A helical minibinder against the PX domain of Candida albicans sorting nexin-41

A tyrosine lay at the center of this site on the PX domain of Candida albicans sorting nexin-41, with a methionine and a proline-rich loop beside it. All structures here were modeled, and every statement about binding is a prediction from those models rather than a measurement.

Target sequence: NDSQLQVDIINSEKLVNSSVIVYTIELSSPTTKIVVKRRYSEFKSLRDNLLKLFPTLIIPPIPEKHSILSYLLNTINHSHEISIIEMRKRYFKMFLDDLIFQSDYKLKNCPLLHKFFDPNYELC

Starting binder: MNNSPGERERLRERAERWRQDWIRFSESKIREYGRMLAHAELLSEGPVRSVRGRYEMIREFYRMLLAL

This is the structural model for those sequences.
Amino acid sequence: NDSQLQVDIINSEKLVNSSVIVYTIELSSPTTKIVVKRRYSEFKSLRDNLLKLFPTLIIPPIPEKHSILSYLLNTINHSHEISIIEMRKRYFKMFLDDLIFQSDYKLKNCPLLHKFFDPNYELC
Amino acid sequence: MNNSPGERERLRERAERWRQDWIRFSESKIREYGRMLAHAELLSEGPVRSVRGRYEMIREFYRMLLAL
């Protein structure tokens, strides 16, 4: 029931004794709810691997490093504070949402995408 | 920490390149979803609502990127 799937980035948290931020992702339908935790490098790896398998796939660029995003946000957010974390959450939501909605049936059945949403799979 | 002028310029160039890549992606998706919505009679109610929601989300992000 792919047309009813919804993805949300419902939380972000900094790992203890680390600069790493982990995002909590909820994939839901009327009958199912899956929650996984993924870090930036796992999103990047998913994107990079998907492009290797599907070179013509049109997917969004992954958000840049904090220093690059901080520079961009300081340029336009001087009067409004949007944190780098909130900006990344918006991008990750759009990224995953686009992948889930993609009309290419090969992508919908891709093991990489299924493993990304598998709470028991260690991507580390 | 103070960036050297060369480092600030490289950051600016990289940020602008990323912004442009996102603009190109957004424009591509706006066209794709726009075509789907223009042929709404070919879609069932559920897929039409899903496409419209995605269209609106991408358009809002696109407007933000253009304001940069």
């Amino acid at each position: 029931n792919d047309s009813q799937l919804q993805v949300d980035i419902i939380n972000s948290e900094k790992l203890v004794n680390s600069s790493v931020i982990v995002y909590t992702i909820e994939l839901s339908s009327p009958t199912t709810k899956i929650v996984v935790k993924r870090r930036y490098s796992e999103f990047k790896s998913l994107r990079d691997n998907l492009l290797k398998l599907f070179p013509t796939l049109i997917i969004p660029p992954i958000p840049e490093k904090h220093s690059i995003l901080s520079y961009l946000l300081n340029t336009i957010n001087h009067s409004h504070e949007i944190s780098i974390i909130e900006m990344r959450k918006r991008y990750f939501k759009m990224f995953l949402d686009d992948l889930i909605f993609q009309s290419d049936y090969k992508l919908k059945n891709c093991p990489l995408l299924h493993k990304f949403f598998d709470p028991n799979y260690e991507l580390c | 920490m103070n960036n050297s002028p060369g480092e600030r310029e490289r950051l600016r160039e990289r940020a602008e390149r990323w912004r442009q890549d996102w603009i190109r992606f957004s424009e591509s998706k706006i066209r794709e979803y726009g075509r789907m919505l223009a042929h709404a009679e070919l879609l069932s109610e559920g897929p039409v609502r899903s496409v419209r929601g995605r269209y609106e989300m991408i358009r809002e992000f696109y407007r933000m990127l253009l304001a940069l």

That tyrosine, Y91, met binder residues W18, W22 and F61. The binder's first helix ran from the target's Y71 past the loop at P60 and P61 to F101, while its second covered the target's M94 and D97. Each variant was compared with the parent sequence, meaning the best design up to that point.

The change D21->R ranked lower than the starting binder. The aspartate, on the first helix, had rested against the target's P61. With arginine the complex could not be modeled reliably, leaving no contacts to explain the result.

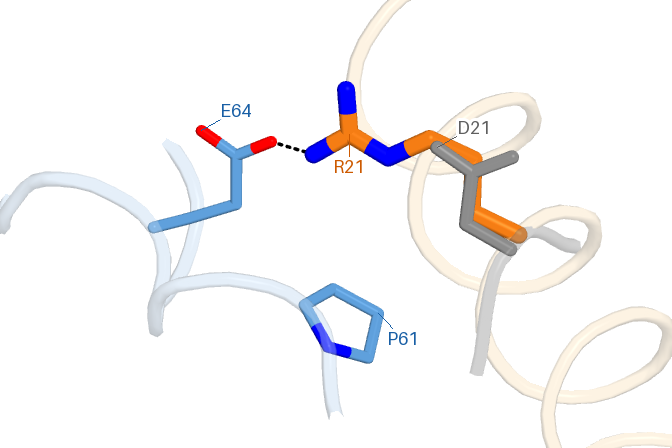
D21->R near target P61 and E64, with the old side chain in gray, the new one in orange and target residues in blue. These views use one predicted model apiece and draw its polar contacts as dashes; some don't hold up in repeat predictions, and the text doesn't count them.

S50->R, on the second helix, was predicted to be neutral. Serine had made no lasting contact, whereas arginine hydrogen-bonded to the backbone of target S3. Binder W18 and F61 both lost touch with target Y91, perhaps canceling any gain, and serine stayed.

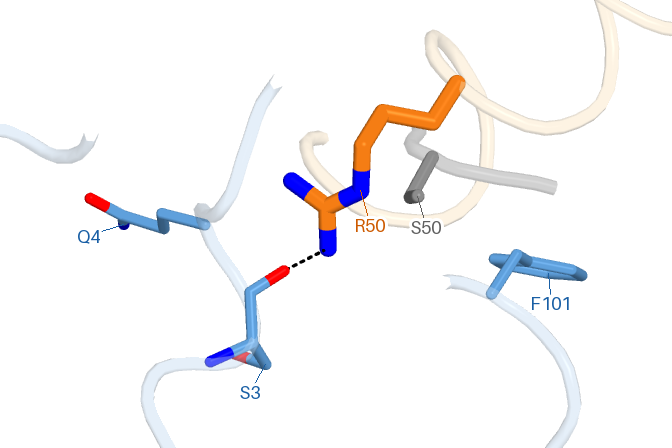
S50->R with target S3, Q4 and F101.

F61->L was expected to leave affinity about the same. Leucine kept the ring's contact with target M94 but not with Y91, while binder E32 picked up target Y105 and K106. A smaller hydrophobic residue seemed tolerable here, though it was not adopted.

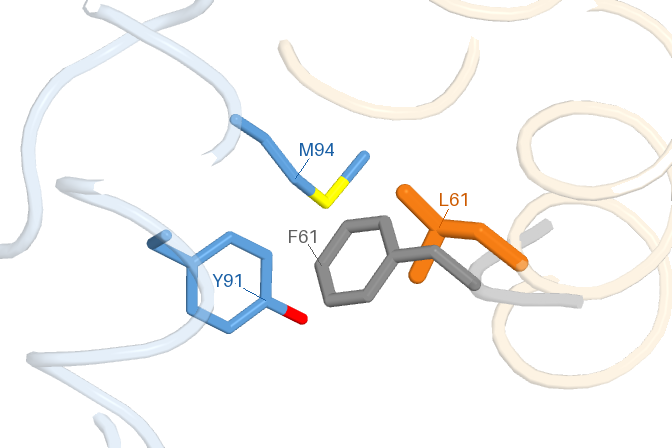
F61->L beside target Y91 and M94.

The W18->F variant was expected to be a much stronger binder and became the parent sequence. Tryptophan had hydrogen-bonded to the backbone of target I62 and touched P63, E64, L69, L72, M87 and Y91. Phenylalanine gave up that bond and settled among target P61, I62, P63, I68 and Y91, while binder W22 gained target F95. The compact, nonpolar ring probably fitted this largely hydrophobic pocket better.

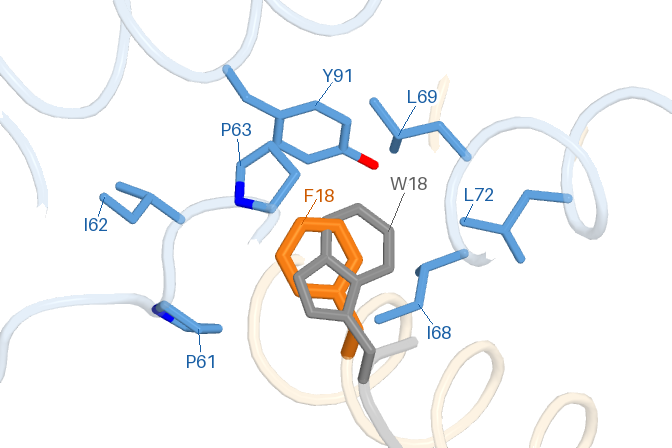
W18->F among target P61, I62, P63, I68, L69, L72 and Y91.

M64->D was predicted to be highly deleterious. Methionine, late in the second helix, had lain against target I82 and R90, and the variant had no dependable placement. A short, charged side chain was probably a poor substitute for that packing, even near an arginine.

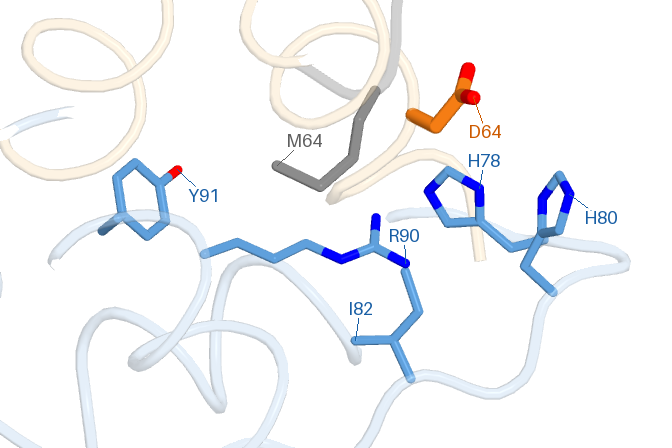
M64->D laid onto the parent's pose, with target H78, H80, I82, R90 and Y91.

G53->K ranked far lower. Glycine had no consistent partner, and lysine only grazed target Q6. Neighboring binder R54 lost its hydrogen bond to the backbone of target L5, and binder W22 and L65 lost target F95 and Y91, respectively, suggesting that the added bulk disturbed the fit.

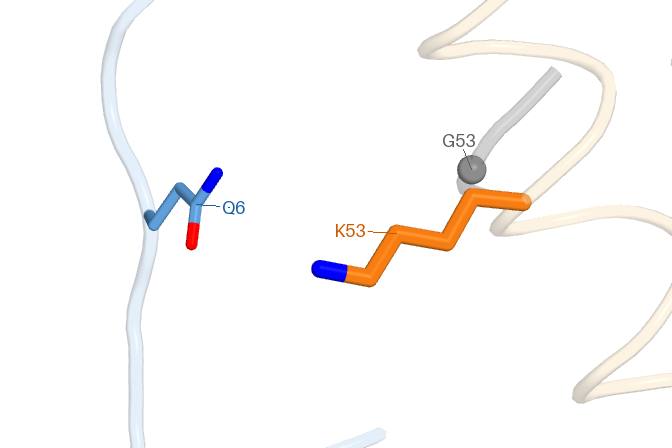
G53->K next to target Q6.

L11->S was expected to reduce affinity sharply. Leucine had covered target S67, I68 and Y71 at one end of the site, and with serine no trustworthy binding mode emerged. The small polar residue likely removed a hydrophobic anchor for the first helix.

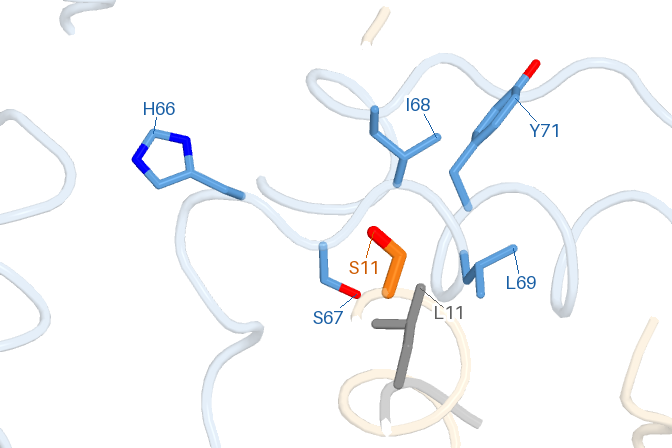
L11->S with target H66, S67, I68, L69 and Y71.

With M57->I, the design was expected to be a much weaker binder. Methionine had stretched across target K93, M94 and D97, but isoleucine held none of them. The binder shifted, and its W22 lost the hydrogen bond to the backbone of target P61. The branched side chain apparently lacked methionine's reach and flexibility.

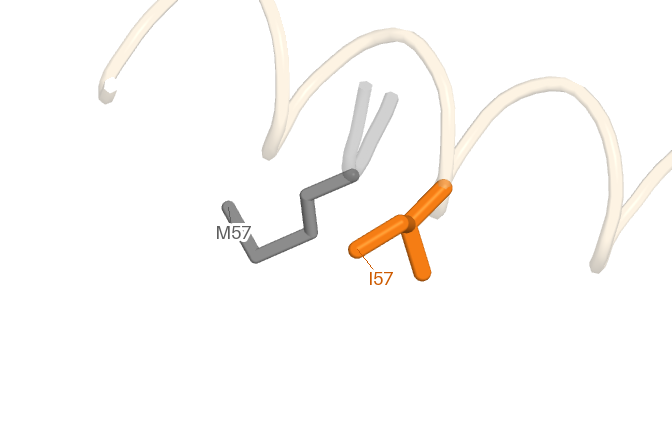
M57->I, with the parent binder laid onto the variant's pose.

P47->Q was predicted to be beneficial and was carried forward alongside F18. Proline had brushed target S3, while glutamine formed no persistent contact, so the interface offered no clear explanation. Glutamine may simply have suited the beginning of the second helix better.

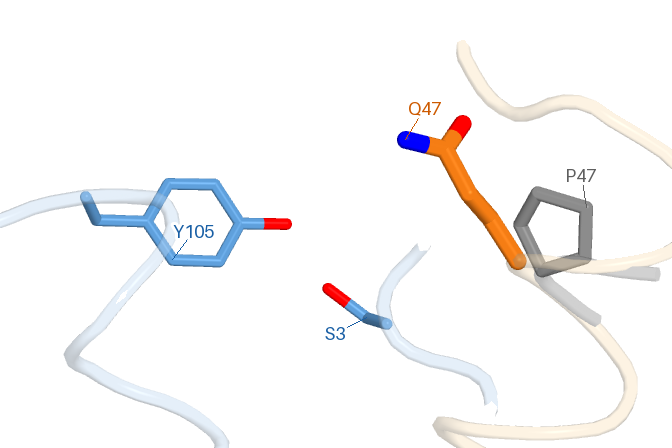
P47->Q near target S3 and Y105.

F18->Y ranked far below the new parent sequence. Tyrosine hydrogen-bonded to the backbone of target I62 and E64, and traded packing against I68 and L72 for E64 and L69. As with tryptophan, backbone bonding apparently did not repay the cost of putting a larger, more polar side chain in this pocket.

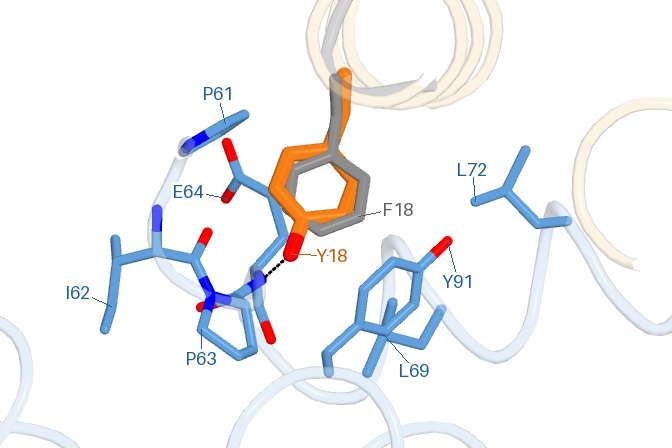
F18->Y among target P61, I62, P63, E64, L69, L72 and Y91.

The binder change I58->L was expected to reduce affinity greatly. Isoleucine had sat against target M94, which leucine scarcely reached, and binder L65 came away from target Y91. Since the two isomers are similarly hydrophobic, shape was the likely cause.

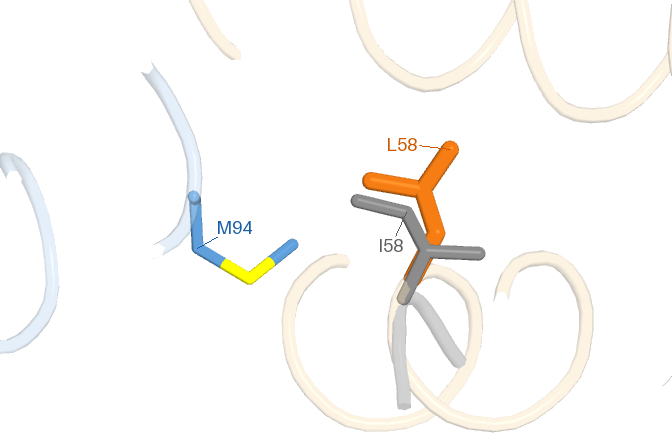
Binder I58->L beside target M94.

F25->V was predicted to be strongly deleterious. The ring had spanned target P60 and D98, bridging loop and helix, whereas valine touched only the target loop at I58, I59 and P60. Losing that bridge may have mattered more than gaining neighbors along the loop.

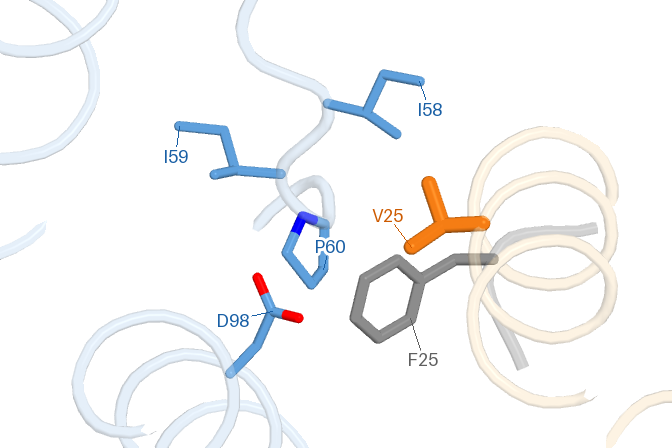
F25->V with target I58, I59, P60 and D98.

The R54->Q variant was expected to be a far weaker binder. Arginine had formed a salt bridge with target D97, hydrogen-bonded to the L5 backbone and leaned on D97 and F101. Glutamine retained only the packing against D97, which suggested that both charge and length counted.

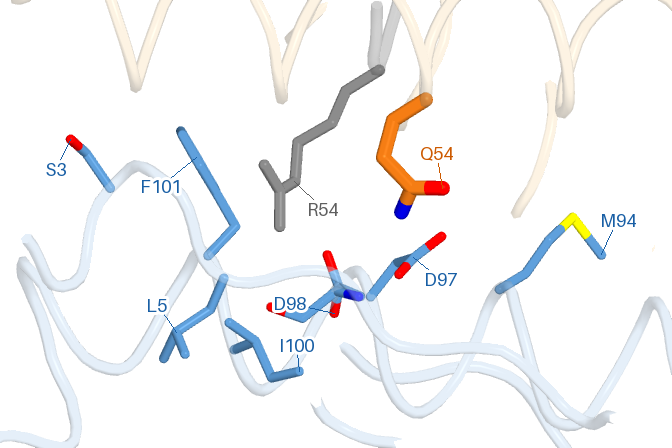
R54->Q with target residues including L5, D97 and F101.

R12->E ranked lower. Both side chains lay against target Y71, so the direct contacts did not account for the difference. Arginine may have been the better partner for an aromatic ring, although binder L65 also lost target Y91.

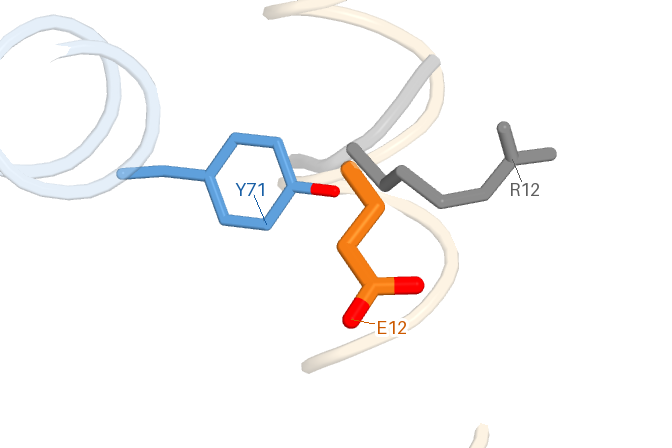
R12->E beside target Y71.

M64->I was expected to reduce affinity substantially. In this parent sequence methionine contacted target M87, while isoleucine merely skimmed I82. Taken with the aspartate variant, this implied that the position needed length as well as nonpolar character.

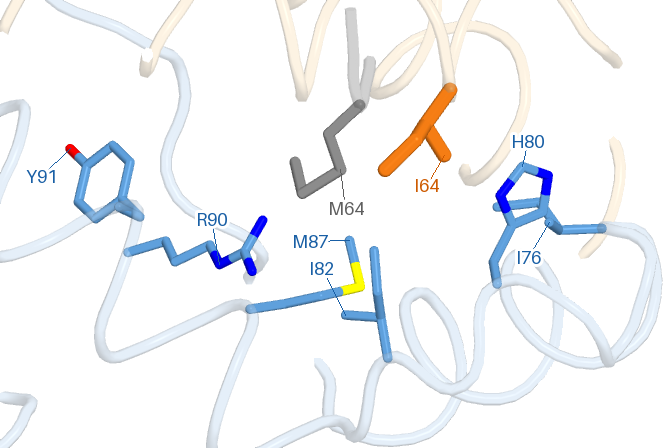
M64->I with target I76, H80, I82, M87, R90 and Y91.

Q47->I was predicted to be deleterious. Where glutamine had no steady partner, isoleucine made glancing contact with target Q4 and Y105. Binder R54 lost its bond to target L5, and binder K29 drew near the like-charged target K106, so the cost may have been indirect.

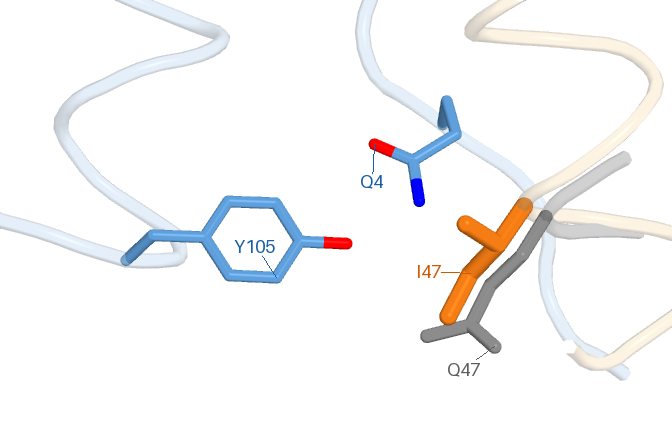
Q47->I near target Q4 and Y105.

D21->R, now made in the parent sequence carrying F18 and Q47, was expected to enhance affinity and was kept. Arginine rested on target P61 just as aspartate had, and it also approached the positively charged target R47, so its contacts did not explain the gain. The same change had ranked lower in the starting binder. Its value evidently depended on F18, Q47 or both, but no variant separated these possibilities.

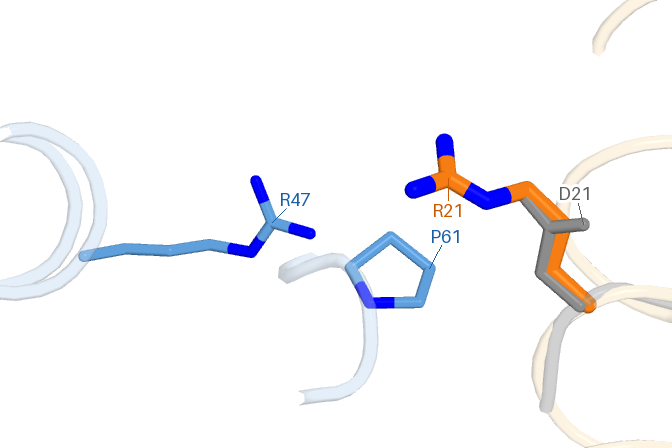
D21->R with target R47 and P61.

The best design combined W18->F, P47->Q and D21->R. It ranked far higher than the starting binder, and its interface was modeled with confidence.

Final binder: MNNSPGERERLRERAERFRQRWIRFSESKIREYGRMLAHAELLSEGQVRSVRGRYEMIREFYRMLLAL

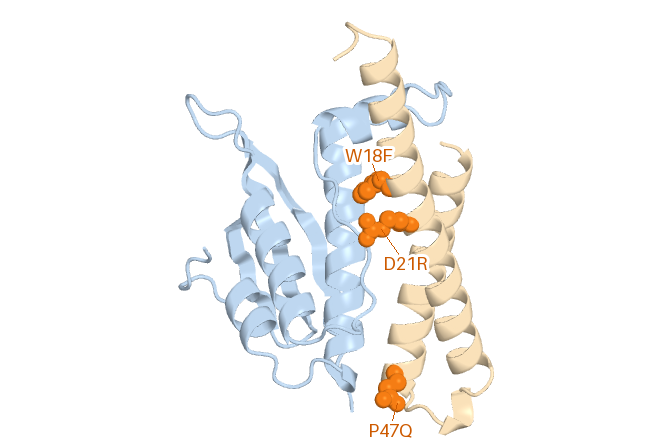
The whole final complex, with the target in pale blue, the binder in pale orange and the side chains changed by W18->F, D21->R and P47->Q as orange spheres.

Overall, the predictions favored a closely fitted hydrophobic face. On the binder's first helix, that meant leucine at 11 against target I68 and Y71, phenylalanine at 18 between the proline-rich loop and Y91, and a large ring at 25 reaching from target P60 to D98. Binder W22 and the salt bridge from binder K29 to target D98 were present in both the starting and final designs but were never varied. On the second helix, the models preferred arginine at 54 against target D97, long, flexible methionines at 57 and 64 against target M94 and M87, and isoleucine at 58, while position 61 accepted phenylalanine or leucine. Around that core they favored arginine at 12, glutamine at 47, glycine at 53 and, once F18 and Q47 were present, arginine at 21.

The predictions argued against shrinking the anchors at binder positions 11, 25 and 54, placing lysine at 53 or an acid at 12 or 64, and using a larger ring at 18 for the sake of backbone hydrogen bonds. They also disfavored seemingly conservative swaps at 57, 58 and 64, where side-chain shape appeared to matter beyond hydrophobicity alone.